# Mutating a minibinder against a ClpX-type ZB domain-containing protein

The target is a ClpX-type ZB domain-containing protein from Morganellaceae.

Target sequence: MSNSQQVATCCFFCGVKTDALYELKEDGKKKLICLLCAEQQTELFSSDATVGFFGVRKHPRKCYMLLKRAVIKALDSDDEKLQQKAHLILKKMSESSVLVEGLYGSSQREDLKIQLRQQQKLVLIDSDKQVADKVKQENDNYPDIKEWERIYQSYKGKI

Starting binder: MSKKEIAKILKKELIEFMKNTSKIKSKDEKRDLFIEHLEQADLPDGWEINKEYLKRQAREAKTVEEVDDVIDEYYDVLYVGEQ

In silico complex, binder last:
């Protein structure tokens, strides 16, 4: 049996199952969070980043963090068609920042720290290079970008 | 009136729109009705960019389901704005 740090469990914030977890301590309480939530919800990885809108109704943050992992891995692949699909998704997410600007007067991470904690449909579009590099090393049990439309439909929350 | 109160009113109006249009299966008909709904909405200052974004997304929709997705995104924006 490997040590407990290699055992996959769920991120406290998004619920994605991963073995790459950070320990966050708040008021003496310990929470295990994934790298993408550490980047979005804390000051652990500082980056200039734009906030997008991800209007999935069932577990929007979990769905987005799976998508973001799929995009990061697709951009790292040698498959030009997968890279093109990842860029189209990133373009769509970047365009959604317009909705965030309308809601709050800004789409900048620095201006929206409270909203990012409180609103499950607000997401960081970009990732710091350190975060992206570490995500590439995570277990490949996550759905990949080729299957993303099926995953998205399961989380969309339509009747 | 605050942005939160306006979002609440707009959400109620959108719910009524969604009820009145739920059976429409024509992409073009539902798109045109939704764009008209957006044009008539009294948006808060700074939300004009949201209106133009949503109209563009509706015009680019290829199916009635994609039009519904744009309407749902507007609902979700209003829901968040009400918070």
């Amino acid at each position: 049996m490997s040590n407990s740090q290699q055992v996959a469990t769920c991120c406290f914030f998004c619920g994605v199952k991963t073995d790459a977890l950070y320990e966050l301590k708040e008021d003496g309480k310990k929470k295990l969070i994934c790298l993408l939530c550490a980047e979005q919800q804390t000051e652990l990885f500082s980056s200039d980043a734009t906030v997008g809108f991800f209007g999935v109704r069932k577990h929007p943050r979990k769905c987005y963090m799976l998508l973001k992992r799929a995009v990061i891995k697709a951009l790292d692949s040698d498959d030009e068609k997968l890279q093109q699909k990842a860029h189209l998704i990133l373009k769509k997410m970047s365009e959604s920042s317009v909705l965030v600007e309308g809601l709050y007067g800004s789409s900048q991470r620095e201006d929206l720290k409270i909203q990012l904690r409180q609103q499950q449909k607000l997401v960081l579009i970009d990732s710091d290079k350190q975060v992206a590099d570490k995500v590439k090393q995570e277990n490949d049990n996550y759905p990949d970008i080729k299957e993303w439309e099926r995953i998205y439909q399961s989380y969309k929350g339509k009747i | 009136m605050s942005k939160k109160e306006i979002a609440k009113i707009l959400k109620k109006e959108l719910i009524e729109f969604m009820k009145n249009t739920s059976k429409i299966k024509s992409k073009d008909e539902k798109r045109d009705l939704f764009i008209e709904h957006l044009e008539q909405a009294d948006l808060p200052d700074g939300w004009e960019i949201n209106k133009e974004y949503l109209k563009r997304q509706a015009r680019e929709a290829k199916t009635v389901e994609e039009v519904d997705d744009v309407i749902d995104e507007y609902y979700d924006v209003l829901y968040v704005g009400e918070q």

Nothing here is measured in a lab: every structure and every outcome is a computed prediction.

## E73→L

Binder E73, on helix 4, lies against target F53 and L99. With leucine modeled in its place, binding appears to improve greatly. L73 touches the same residues, and binder D76 loses its salt bridge to target K121. The gain likely comes from covering a hydrophobic patch with a hydrocarbon side chain, which avoids the cost of pulling a carboxylate out of water. The mutation is carried forward.

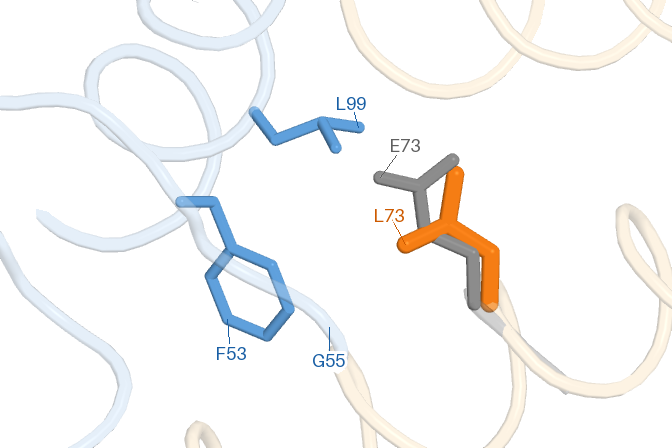
E73→L beside target F53 and L99, with the old side chain in gray, the new one in orange and target residues in blue. In every panel, a dashed line is a polar contact in that particular model; the description keeps to bonds found in a majority of the models.

## I49→G

Binder I49, on helix 3, rests on target V98. The predicted outcome of I49→G is better engagement of the target. Glycine only grazes V98, so direct contact doesn't explain the gain, though removing bulk may let the helix settle more comfortably. G49 joins L73 in the best design so far.

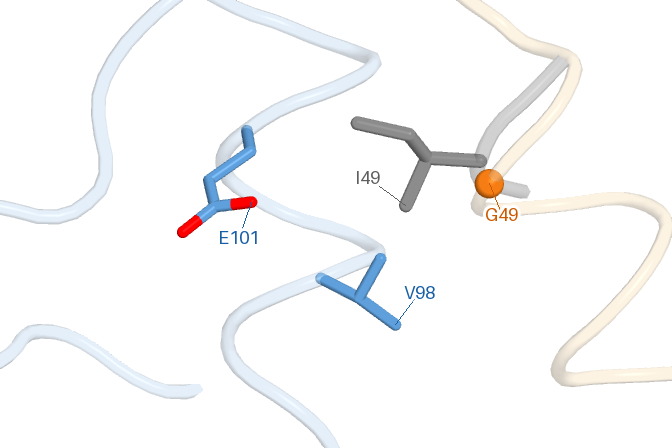
I49→G with target V98 and E101.

## R56→K + Y75→F + D76→L

Binder R56 forms a salt bridge with target E95, and Y75 leans on target I159. Binder D76 pairs with target R57 while fitting against F53, G55 and K121. Should the binder carry all three mutations, its affinity is expected to fall sharply. The mutant can't be placed reliably on the target, so its contacts are unknown. Losing the charge of D76 is a plausible cause, but the mutations aren't separated. None is kept.

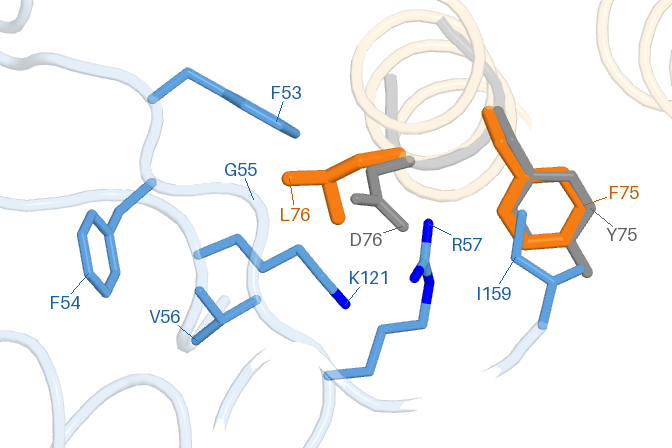
D76→L and Y75→F laid onto the earlier design's pose, near target F53, R57, K121 and I159.

## Y79→E

Binder Y79, on helix 4, only brushes target K121. In the prediction, Y79→E leaves binding about the same. E79 gains a salt bridge to K121, and binder Q83 a hydrogen bond to target Q119. Polar contacts at the edge of an interface often just replace contacts with water, which may be the case here. Y79 stays.

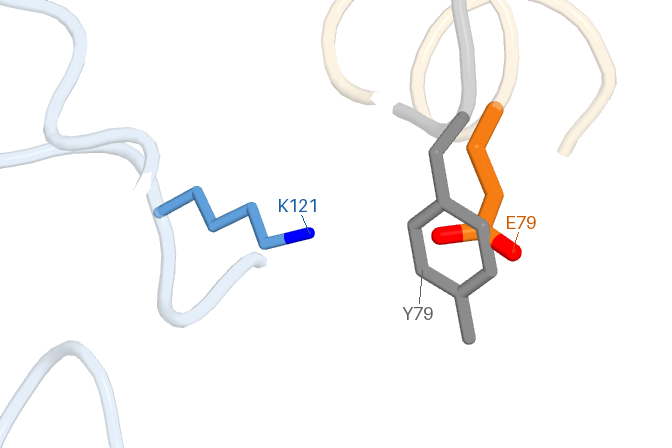
Y79→E next to target K121.

## V80→H

Binder V80, on helix 4, sits against target F53, L103 and Q119. The V80→H mutant is predicted to bind far less avidly than the best design so far. Histidine keeps those neighbors, reaches target K121 and adds a hydrogen bond to Q119. The extra contacts probably can't pay for putting a larger, polar ring against F53 and L103. The mutation is dropped.

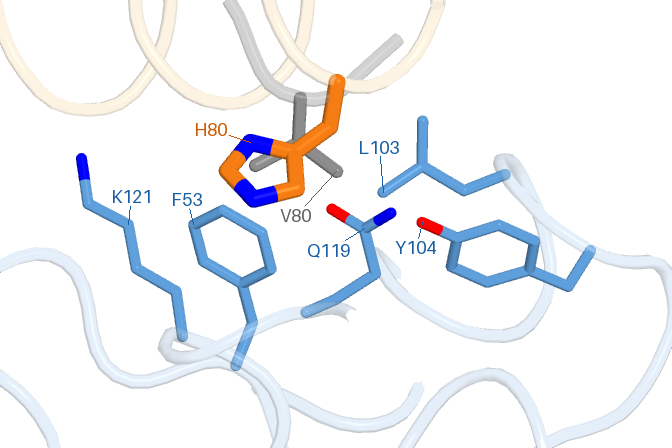
V80→H among target F53, L103, Q119 and K121.

## G49→K + V80→E + G81→A

Binder G49 and G81 lightly touch target V98 and L103, respectively, while V80 meets target F53, L103 and Q119. Modeled together, these mutations appear to impair binding. K49 and A81 make only glancing contacts, E80 stays on F53 and L103 but leaves Q119, and binder W47 slips off L103. A carboxylate on hydrophobic surface is the likeliest culprit, in line with the histidine result, though it isn't tested alone. The set is discarded.

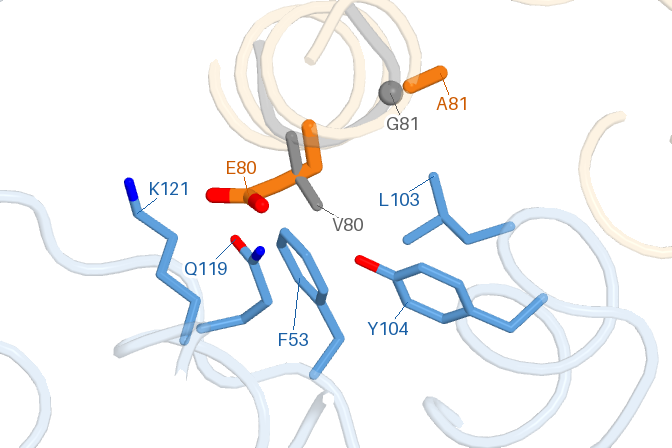
V80→E and G81→A with target F53, L103 and Q119.

## Y53→I + V77→F + G81→W

Binder Y53, on helix 3, covers target E95, S96, V98 and L99. On helix 4, V77 nestles among target F53, L99 and L103, and G81 skims L103. The computed outcome for engagement is a large loss. No dependable bound arrangement emerges, so contacts can't explain it. New aromatic rings at 77 and 81 may crowd the interface, while isoleucine may cover less surface than tyrosine. The best design so far is unchanged.

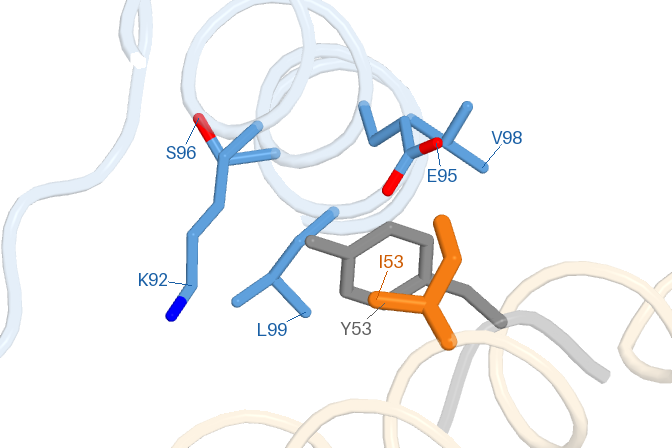
Binder Y53→I facing target E95, S96, V98 and L99.

## I6→K

Binder I6, on helix 1, has no lasting contact with the target. With lysine here, predicted affinity holds roughly steady. K6 makes no lasting contact either, which probably explains the indifference, although binder D69 picks up a salt bridge to target K158. This mutant is not adopted.

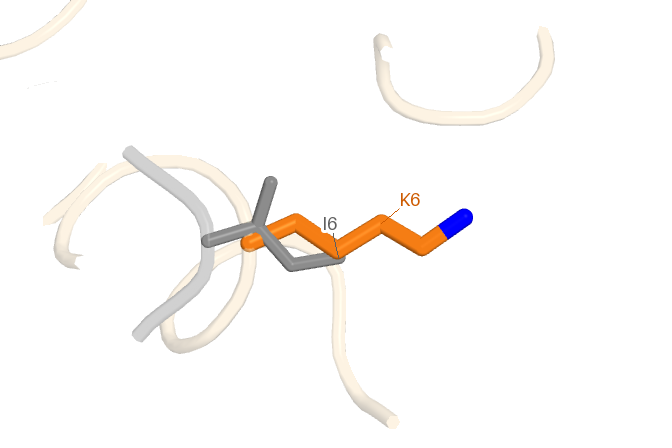
I6→K, with no target residue close enough to be drawn.

## Y75→W

Binder Y75, on helix 4, lies on I159, the last residue of the target sequence. Y75→W weakens predicted binding. Tryptophan leaves I159 and merely grazes target R57, and binder M18 also loses its hold on I159. The larger ring probably doesn't fit the arrangement that lets Y75 and M18 share that residue. Tyrosine is retained.

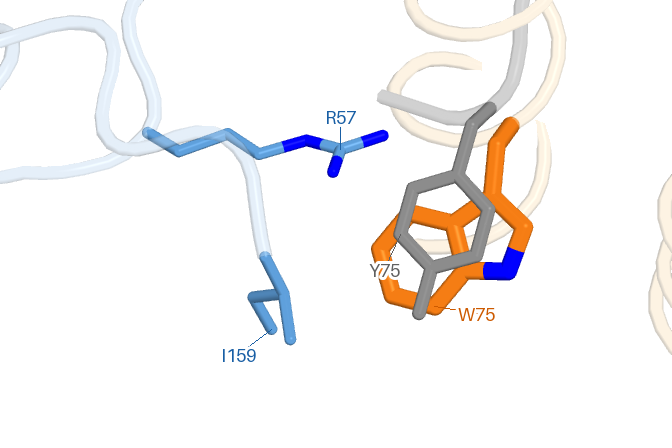
Y75→W with target R57 and I159.

## G49→Y + D69→Y + G81→I

Binder D69, on helix 4, forms a salt bridge with target K156, while G49 and G81 hardly reach target V98 and L103. This mutant is expected to bind much less avidly than the best design so far. Y49 and I81 now press on V98 and L103, and Y69 trades the salt bridge for contact with target Y152. Binder W47 loses its packing on target G102 and L103, along with its hydrogen bond to the G102 backbone. Target E95 gains a hydrogen bond from binder Q57 but also has the like charge of binder E60 nearby.

The added bulk may shift the binder off its existing contacts, though no single mutation can be blamed. All three are rejected.

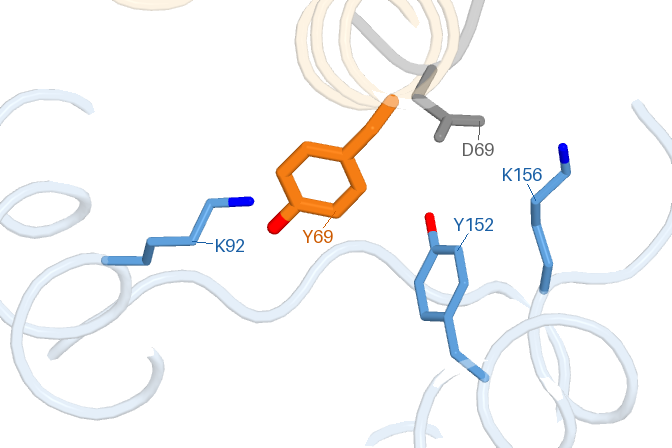
D69→Y near target K92, Y152 and K156.

## M18→L + D72→Q + D76→W

Binder M18, on helix 1, and D72, on helix 4, both touch target I159. D72 also contacts target R57, including through a backbone hydrogen bond, and binder D76 pairs with R57 beside target F53, G55 and K121. When this combination is modeled, binding appears severely impaired. The mutant has no trustworthy placement to inspect. As with the set containing D76→L, losing the aspartate is a reasonable suspect, but neither mutant isolates it. Nothing is carried forward.

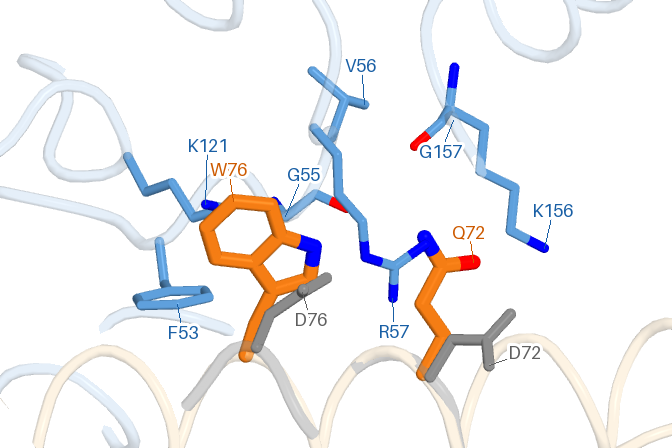
D76→W and D72→Q laid onto the earlier design's pose, near target F53, G55, R57 and K121.

## I6→K + N50→I + Y53→F

Binder I6 lies away from the interface. On helix 3, N50 touches target L99, and Y53 spans target E95, S96, V98 and L99. The predicted result is improved engagement. I50 contacts both L99 and target G102, binder F53 keeps the tyrosine's partners except S96, and K6 still has no stable contact. Binder W47 stops packing against G102, and binder R56 gives up its salt bridge to E95.

Since I6→K alone changes little, the gain probably comes from one or both helix 3 mutations, which offer a less polar face to target V98 and L99. All three enter the best design so far.

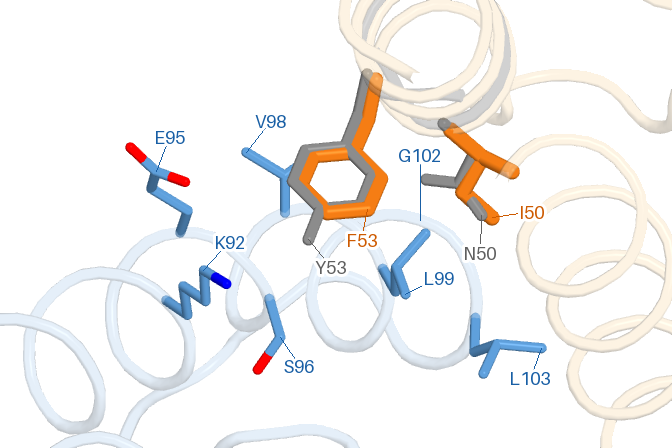
Binder Y53→F and N50→I along target E95, V98, L99 and G102.

## Y75→K

Binder Y75 still rests on target I159. If the binder carries lysine instead, its computed affinity falls. K75 finds no steady partner. Binder D72 loses I159 and its backbone hydrogen bond with target R57, and binder D76 loses its salt bridge to R57, although D69 gains one to target K158. As with tryptophan, the fit against I159 seems to matter, and a positive charge near R57 may add to the disruption. Y75 stays.

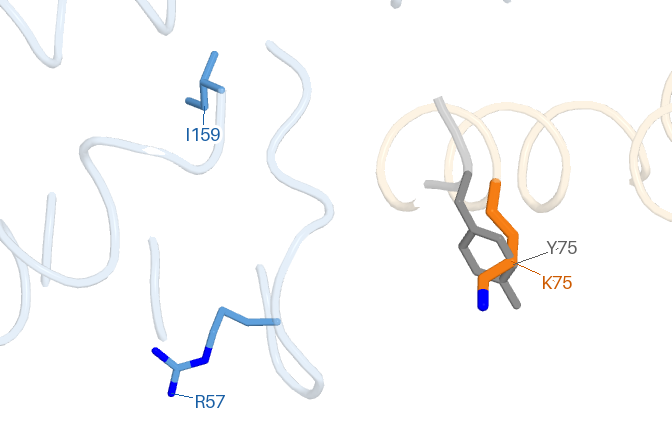
Y75→K beside target R57 and I159.

## W47→Q + F53→N + Y75→L

Binder W47, in a loop, hydrogen-bonds to the backbone of target G102 and lies on L103. Binder F53 covers target E95, V98 and L99, and Y75 meets target I159. Together, the mutations greatly weaken predicted binding. Q47 keeps the hydrogen bond but packs against G102 rather than L103. N53 remains on V98 and L99 and bonds to the E95 backbone, while L75 only brushes target R57. Binder D72 loses R57 and I159, though binder L54 reaches L99 and D76 pairs with target K121.

Removing three aromatic rings likely costs more hydrophobic burial than the new contacts repay, but each ring's share is unknown. The set is dropped.

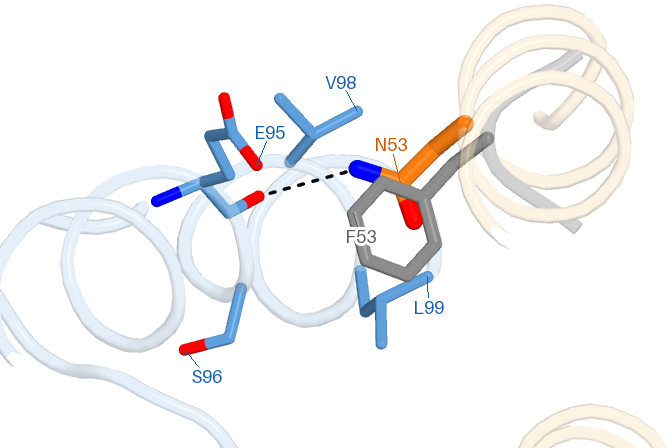
Binder F53→N with target E95, S96, V98 and L99.

## D72→T

Binder D72 makes a backbone hydrogen bond with target R57 and touches target I159. By prediction, the D72→T mutant should bind about as well as the best design so far. Threonine keeps I159 but loses the hydrogen bond, which suggests that this bond contributes little by itself. D72 is retained.

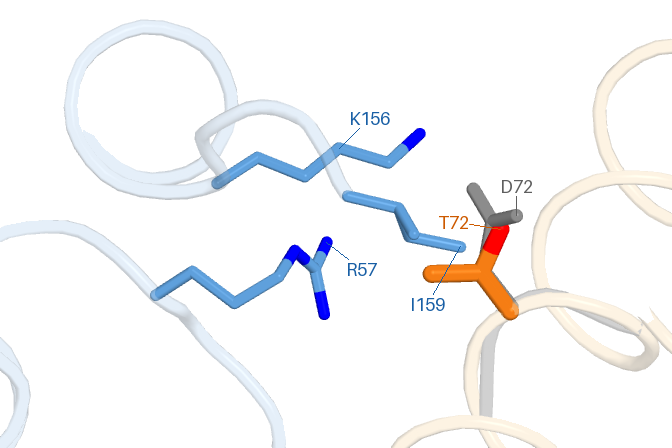
D72→T near target R57, K156 and I159.

## I6→K + I49→G + N50→I + Y53→F + E73→L

The overall best design carries these five mutations. It is predicted to bind far better than the start, and its interface is modeled with confidence.

Final binder: MSKKEKAKILKKELIEFMKNTSKIKSKDEKRDLFIEHLEQADLPDGWEGIKEFLKRQAREAKTVEEVDDVIDLYYDVLYVGEQ

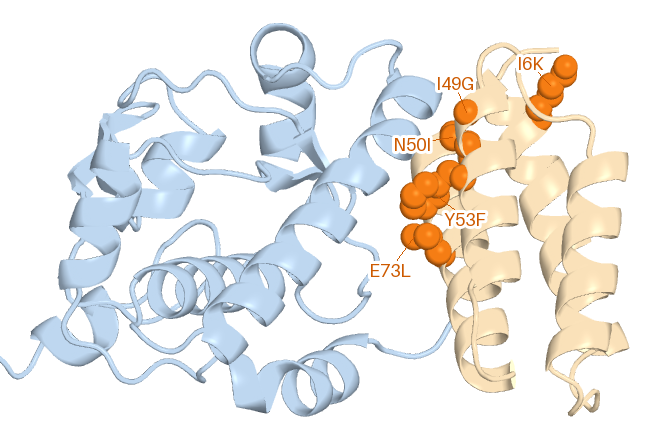
The whole final complex, with the target in pale blue, the binder in pale orange and side chains that differ from the start as orange spheres.

## What this target wants from a binder

The predictions favor nonpolar side chains over the surface formed by target F53, V98, L99 and L103. Binder helix 4 covers its share with aliphatic L73, V77 and V80, and leucine at 73 gives the clearest single gain. Binder I50, F53 and W47 cover the rest, though the evidence for these three and V77 comes from combined mutations. Glycine is preferred to isoleucine at 49.

Around that core, the favored design keeps binder Y75 and M18 on target I159, along with aspartates at 76 and 69 opposite target R57 and K156. Binder positions 6, 72 and 79 tolerate the single mutations tried.

The predictions argue against polar or charged side chains at 73 and 80, and against tryptophan or lysine at 75. Less directly, they also disfavor removing D76 or adding bulk at 49, 77 and 81. Against this target, a well-fitted hydrophobic side chain is expected to do more than an extra hydrogen bond or salt bridge.